# Substitutions in a minibinder against a DOMON-like protein

The target is a DOMON-like domain-containing protein from Synechococcales.

Target sequence: MNSTSFKLIPYAAEMQGELDLYSLHGQLSVAENTLQITFQLEGELAKLRIARSSGPPLRQDLLWQATCLEFFLAAAGNSDYWEYNLSPAGHWNVYHLEGYRQGLAEEPAYKQLPFSVMGDDKQLRLSLTCALPPALGTHRAAAGLEVGVSAVLQSSSGELAYWAVAHPGSEPDFHHRCGFCLKFA

Starting binder: SARERLERIQDRMIDGLNEVKEGLQELINALKEIGAPNEYREMAIQMAYELQRMDFRVYKLFKALEEMV

The two are predicted to dock like this:
């Protein structure tokens, strides 16, 4: 079993007076074809816009236009990848992309993606256990797995902050392959 | 003040970006309802990616301008 911790950092360091008071980190483990990820957000959460569950979880697009936890999966050496979007309200989507921001389509292997969300006005924890996409499981065995982790945090004024384990480009870009820096065998 | 003017201009630009973001969500919902080919929904999602980049660039520009006043 491979497991690692991660810490997300905001891209716009110049907002650090407020963003430095927040911590977003977690744990990621991969065993055979099962992934487990937990995000832990800490700080003055009442000053963020965080959607709350109000109905059944739905598969939705554009979740990243508001507070959204994300991760990306790719087999090492492959240009295609998967994007997971997880709303604190329970909504989700999983996309497969054929290459950098190209050929986007919903991943058909998932009909639901249940995860838990717990917390209060000072902390929020989101935990997911899911199977890897079938095509990825085959490619991972040959070359290994690369994972990117990121999040969009929306302030009470509606401004978005872009958090990731790495920011390799000159702008926030969660799809940049150099940001898929968590490696698993 | 100059700071107040910049804040109003930034708010106007942010409001415009938010209107387009809302329109894209409505478009995606309508495309699903009528059973349109997936390629049109994918086009709308790609447009939303470009709006996200613009949102960041607006933020970056006004942070720099804020320090000038």
């Amino acid at each position: 079993m491979n497991s690692t911790s991660f810490k997300l950092i905001p891209y716009a360091a110049e907002m650090q007076g407020e963003l430095d008071l927040y911590s977003l980190h977690g744990q990621l483990s991969v065993a055979e074809n099962t992934l487990q990820i937990t995000f832990q957000l800490e700080g003055e959460l009442a000053k963020l816009r965080i959607a709350r569950s109000s109905g059944p979880p739905l598969r939705q697009d554009l979740l990243w236009q508001a507070t959204c936890l994300e991760f990306f999966l790719a087999a090492a050496g492959n240009s295609d990848y998967w994007e997971y979007n997880l709303s604190p309200a329970g909504h989700w989507n999983v996309y497969h992309l054929e290459g950098y921001r190209q050929g986007l389509a919903e991943e058909p292997a998932y009909k639901q993606l249940p995860f838990s969300v717990m917390g209060d006005d000072k902390q929020l924890r989101l935990s997911l256990t899911c199977a890897l996409p079938p095509a990825l499981g085959t490619h991972r065995a040959a070359a290994g797995l690369e994972v990117g982790v990121s999040a969009v945090l929306q302030s009470s004024s509606g401004e978005l902050a872009y958090w990731a384990v790495a920011h390799p480009g000159s702008e926030p870009d969660f799809h940049h392959r150099c940001g898929f820096c968590l490696k698993f065998a | 003040s100059a700071r107040e003017r910049l804040e109003r201009i930034q708010d106007r630009m942010i409001d415009g970006l938010n209107e387009v973001k809302e329109g894209l969500q409505e478009l995606i919902n309508a495309l699903k309802e009528i059973g349109a080919p997936n390629e049109y929904r994918e086009m709308a999602i790609q447009m939303a990616y470009e709006l996200q980049r613009m949102d960041f660039r607006v933020y970056k520009l006004f942070k720099a301008l804020e320090e000038m006043v």

All structures and binding effects described here come from computation, not experiment.

## Round 1: E66L

With E66L, the binder's predicted hold on the target is far tighter, and this variant becomes the current lead. Neither side chain at this helix 2 position steadily touches the target. Binder K63 gains a salt bridge to target E159, while binder Y59 leaves target M15. The benefit may be indirect, perhaps through a steadier helix or less negative charge.

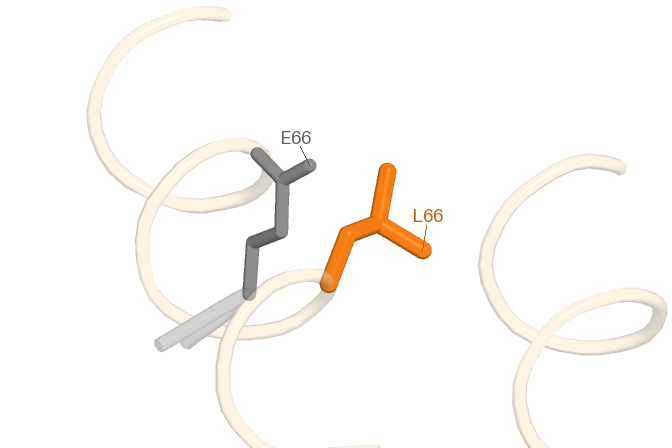
E66L, old side chain gray and new orange, with no target residue (blue in other close-ups) near enough to draw. Only one of the repeated predictions is pictured each time, with dashes for its possible hydrogen bonds; the text follows the consensus of the predictions, so the two can differ.

## Round 2: E42D

Adding E42D should make binding far weaker, so it is dropped. On helix 2, the shorter aspartate still rests against target L104. Binder Y59 and K63 both lose target E159, but the local contacts do not explain so large a penalty.

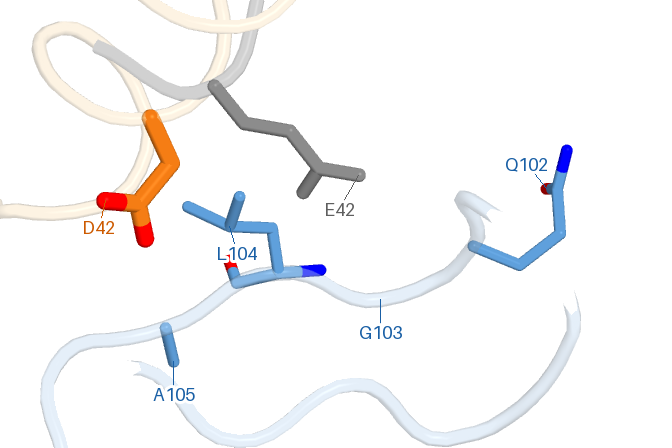
E42D beside target Q102, G103, L104 and A105.

## Round 3: Y49L+D55I

The Y49L+D55I variant is predicted to bind far more weakly than the current lead and is set aside. On helix 2, leucine keeps the tyrosine's contact with target W64, while position 55 loses its faint touch on target L160 and Y162. Losing the aromatic ring may matter, but the substitutions are not tested separately.

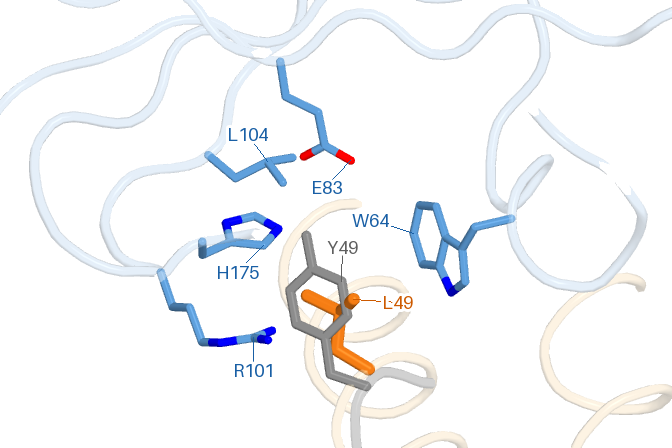
Y49L with target W64, R101, L104 and H175.

## Round 4: I28N+A48I

I28N+A48I greatly loosens the modelled hold, and neither substitution is kept. On helix 1, position 28 trades packing against target D61 and L62 for a hydrogen bond to D61. On helix 2, the bulkier I48 keeps target L62 and W64 and reaches Q65. Lost nonpolar contact or crowding could be responsible.

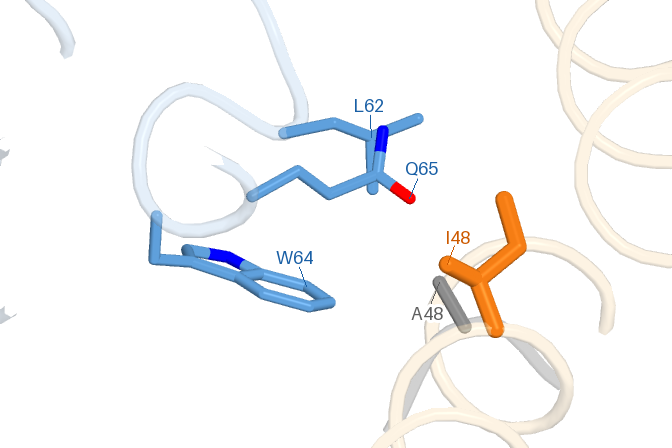
A48I with target L62, W64 and Q65.

## Round 5: I28N

I28N alone should also weaken binding greatly, so the lead stands. Asparagine stays against target D61 but loses L62, suggesting that this leucine needs a nonpolar partner. Since I28N is damaging by itself, the previous round says little about A48I.

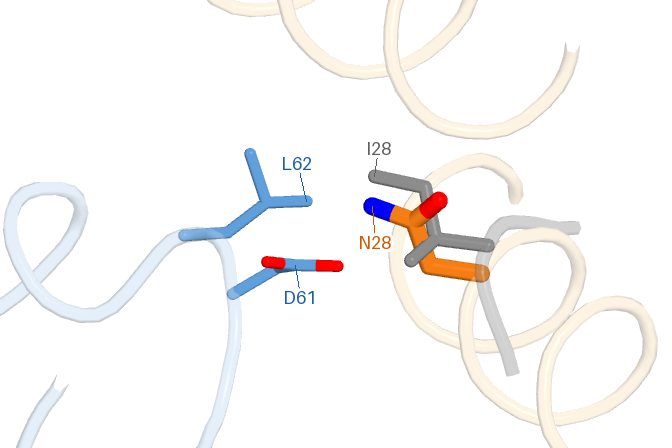
I28N beside target D61 and L62.

## Round 6: Y49W+E67R

The Y49W+E67R variant is predicted to bind more strongly and becomes the current lead. Where tyrosine meets only target W64, tryptophan also reaches R101, L104 and H175. Binder R67 grazes target E14, whereas E67 has no steady partner. The larger ring plausibly fills its site better, though this round cannot divide the credit.

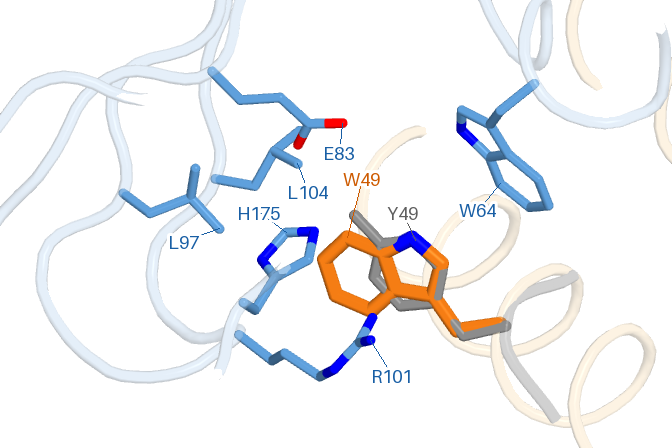
Y49W among target W64, R101, L104 and H175.

## Round 7: A48L+W49Q

With A48L+W49Q, the computed hold is far looser, and the pair is discarded. Leucine touches target L62 and W64 as alanine does, but glutamine retains only W64 of the tryptophan's partners. The binder also shifts on the target. Either extra bulk at 48 or the missing ring could contribute.

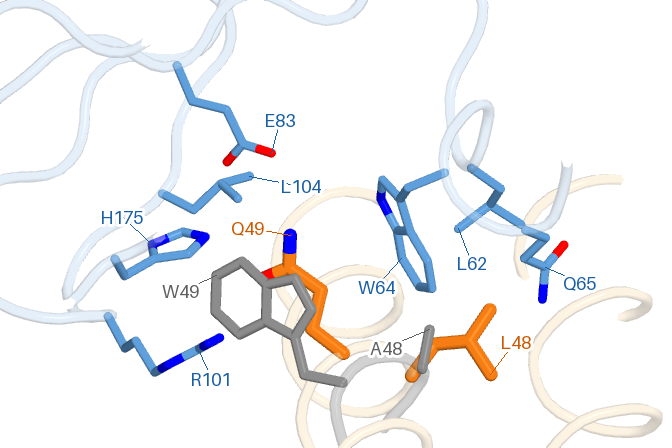
A48L+W49Q with target L62, W64, R101, L104 and H175.

## Round 8: W49P+R57H

Adding W49P+R57H should weaken binding, so the lead is unchanged. Proline only brushes target W64 and R101, and it generally disrupts helices. Further along helix 2, histidine replaces the arginine's salt bridge to target E171 with a hydrogen bond. Both changes are plausible costs.

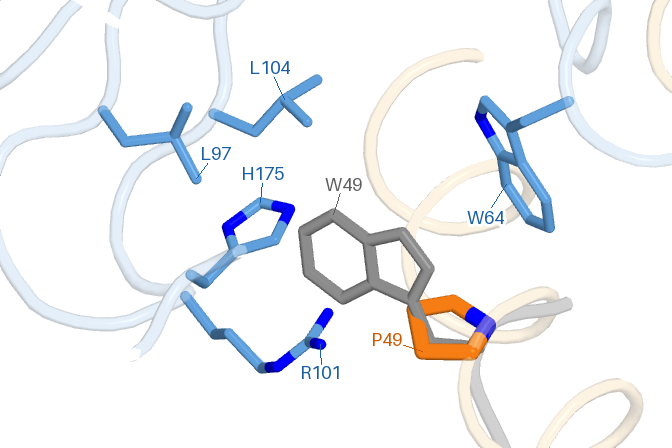
W49P with target W64, R101, L104 and H175.

## Round 9: R41L+E42A

The R41L+E42A variant is expected to bind about as strongly as the current lead, which stays. Position 41 gives up salt bridges to target D61 and E106, and position 42 loses hydrogen bonds to the backbone of target G103 and L104. These links may be dispensable, or offset by gains such as binder K32 pairing with target E106.

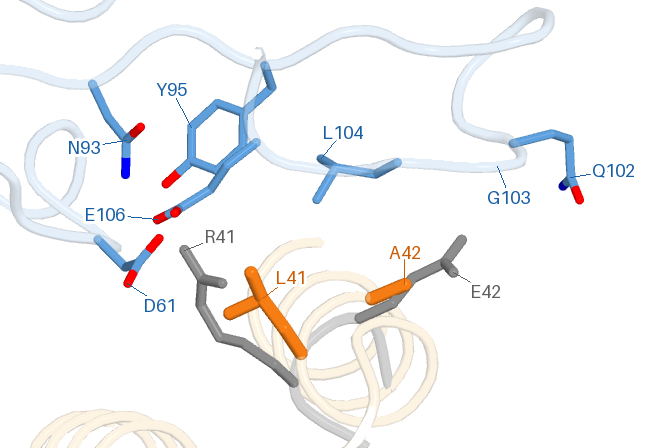
R41L+E42A with target D61, G103, L104 and E106.

## Round 10: F56P

F56P makes the predicted hold far looser and is rejected. On helix 2, phenylalanine lies against target Y11, Y162, E171 and P172, whereas proline reaches only Y162. The penalty probably reflects lost aromatic packing, a distorted helix, or both.

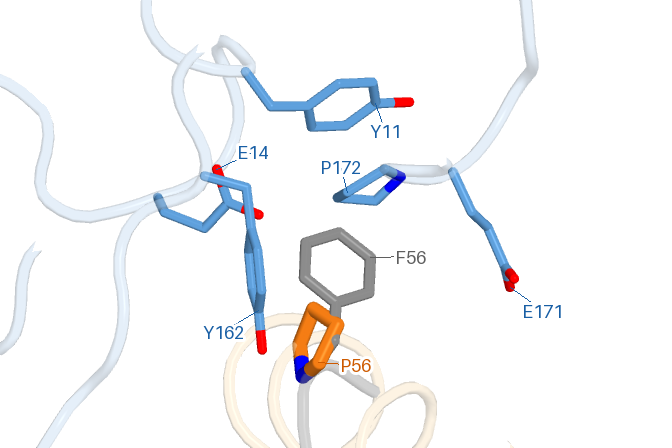
F56P among target Y11, Y162, E171 and P172.

## Round 11: K21N+W49Q

K21N+W49Q should make binding far weaker and is not carried forward. On helix 1, the shorter N21 hardly reaches target Q65, which lysine rests against. Binder Q49 again loses target R101, L104 and H175. Large losses in both pairs containing W49Q point toward the tryptophan, without isolating it.

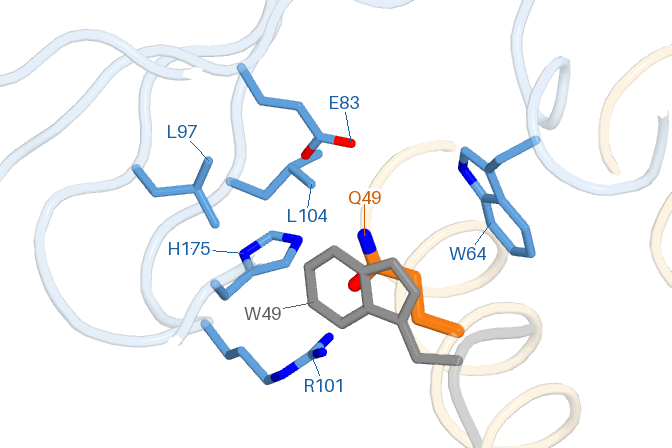
W49Q with target W64, R101, L104 and H175.

## Round 12: Q46G

The Q46G variant is computed to bind about as well as the current lead, which keeps Q46. Glycine removes a hydrogen bond from helix 2 to the backbone of target R101. That bond seems to add little, perhaps because water can replace it.

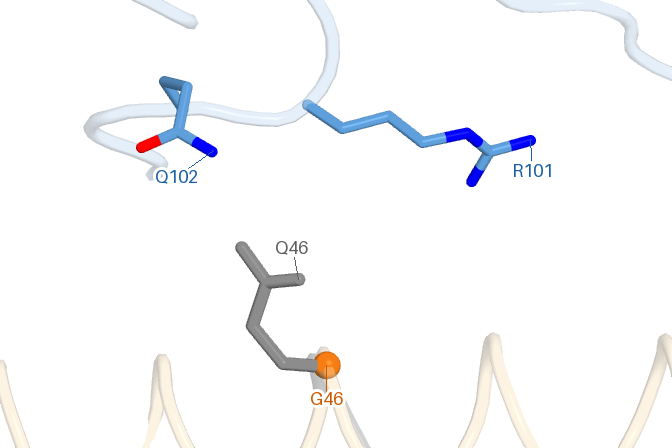
Q46G beside target R101 and Q102.

## Round 13: I28L+Y59R

I28L+Y59R leaves the modelled hold about the same and is not adopted. Leucine preserves the contacts with target D61 and L62, consistent with a nonpolar preference at binder position 28. Binder R59 keeps the tyrosine's contact with target E159 and adds a salt bridge, with no net gain for the pair.

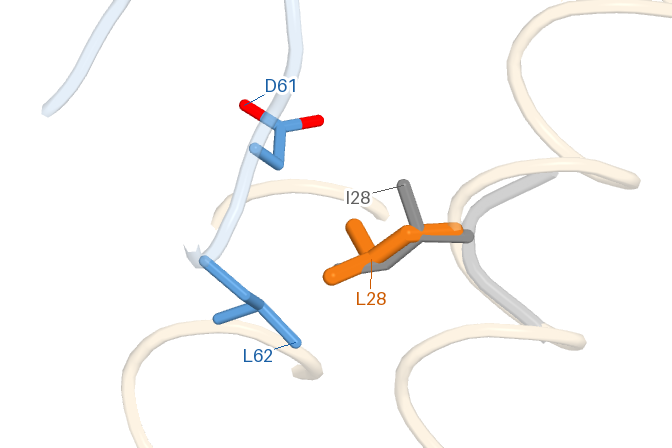
I28L beside target D61 and L62.

## Round 14: E42P+K63G

Adding E42P+K63G should make little difference to binding, so the lead stays. Proline remains against target L104 but loses the glutamate's hydrogen bonds, and glycine loses the salt bridge to target E159. Proline may be tolerated because position 42 lies near the start of helix 2.

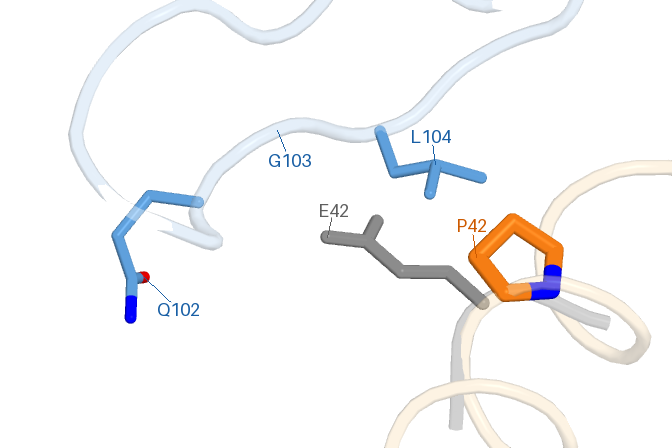
E42P with target Q102, G103 and L104.

## Round 15: I45F

The I45F variant roughly matches the current lead in predicted binding and does not replace it. From helix 2, isoleucine touches target L104, while phenylalanine also reaches D61, L62 and Y95. The site appears to have room for a ring without rewarding it.

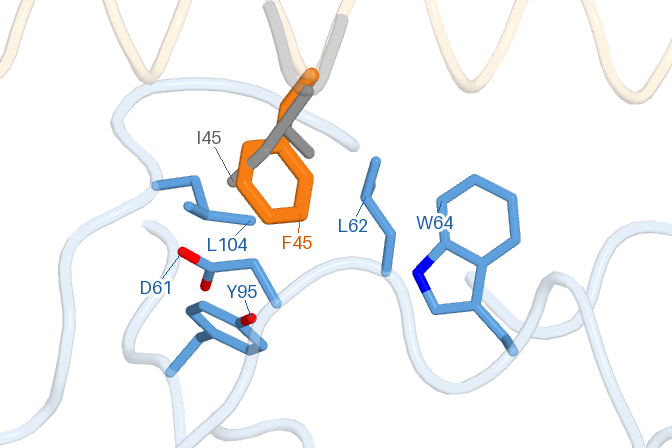
I45F among target D61, L62, Y95 and L104.

## Round 16: E42I

With E42I, the computed hold is essentially unchanged, and E42 stays. Isoleucine keeps target L104 but cannot hydrogen-bond to that loop through its side chain. Those bonds again look optional, so the E42D penalty may be peculiar to aspartate or to the earlier lead.

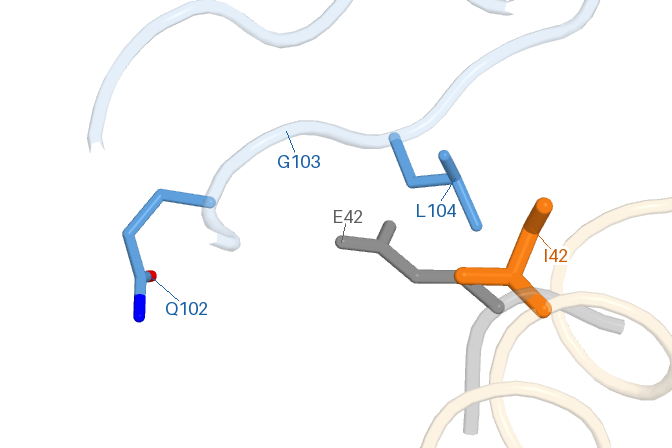
E42I with target Q102, G103 and L104.

## Round 17: R67N

R67N should leave binding about the same, and the lead keeps arginine. Asparagine gives up the faint contact with target E14 at no evident cost. This suggests that Y49W supplies most of the gain in round 6.

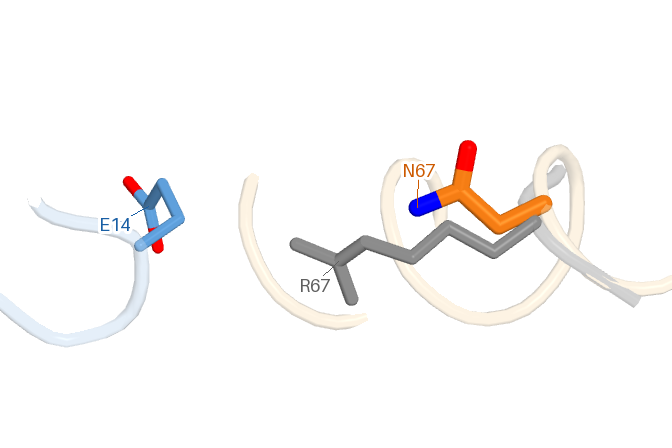
R67N near target E14.

## Round 18: I45R+Y59R

The I45R+Y59R variant is predicted to bind more weakly than the current lead and is dropped. Binder R45 keeps target L104 and adds salt bridges to D61 and E106, but binder R41 loses its bridge to D61. Binder R59 again pairs with target E159. Because Y59R is tolerated alongside I28L, suspicion falls on R45, which may compete with R41 or partly bury its charge.

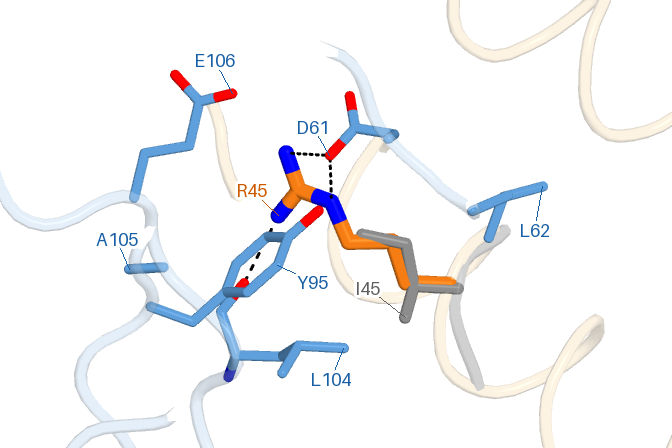
I45R among target D61, Y95, L104 and E106.

## The resulting design

The best design overall carries Y49W+E66L+E67R and is predicted to bind far more strongly than the start, with a confidently modelled interface.

Final binder: SARERLERIQDRMIDGLNEVKEGLQELINALKEIGAPNEYREMAIQMAWELQRMDFRVYKLFKALLRMV

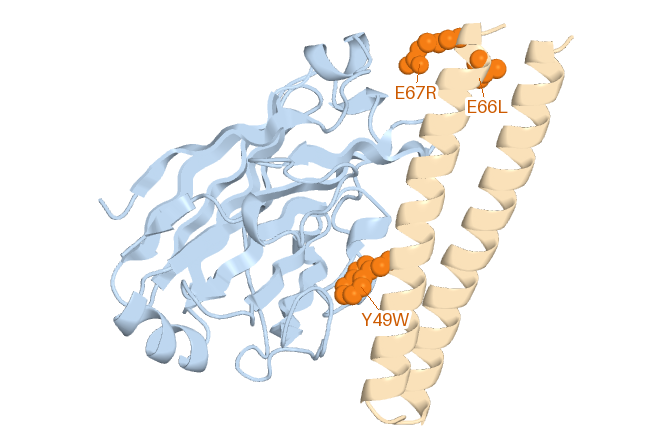
The final complex, target pale blue and binder pale orange, with Y49W, E66L and E67R as orange spheres.

## What this target wants

The predictions favor an interface carried by nonpolar side chains. Binder position 49 appears best served by tryptophan, against target W64, R101, L104 and H175. Binder position 56 favors phenylalanine by target Y11, Y162 and P172, although proline is the only alternative tried. Binder position 28 suits isoleucine or leucine against target L62. Outside the direct contacts, leucine is strongly favored over glutamate at binder position 66.

The polar contacts of binder positions 41, 42, 46, 63 and 67 look negotiable, and position 45 accepts isoleucine or phenylalanine. The predictions argue against asparagine at 28, aspartate at 42 and proline at 56. On evidence from paired substitutions only, they also discourage nonaromatic residues at 49 and arginine at 45, and leave alanine as the cautious choice at 48.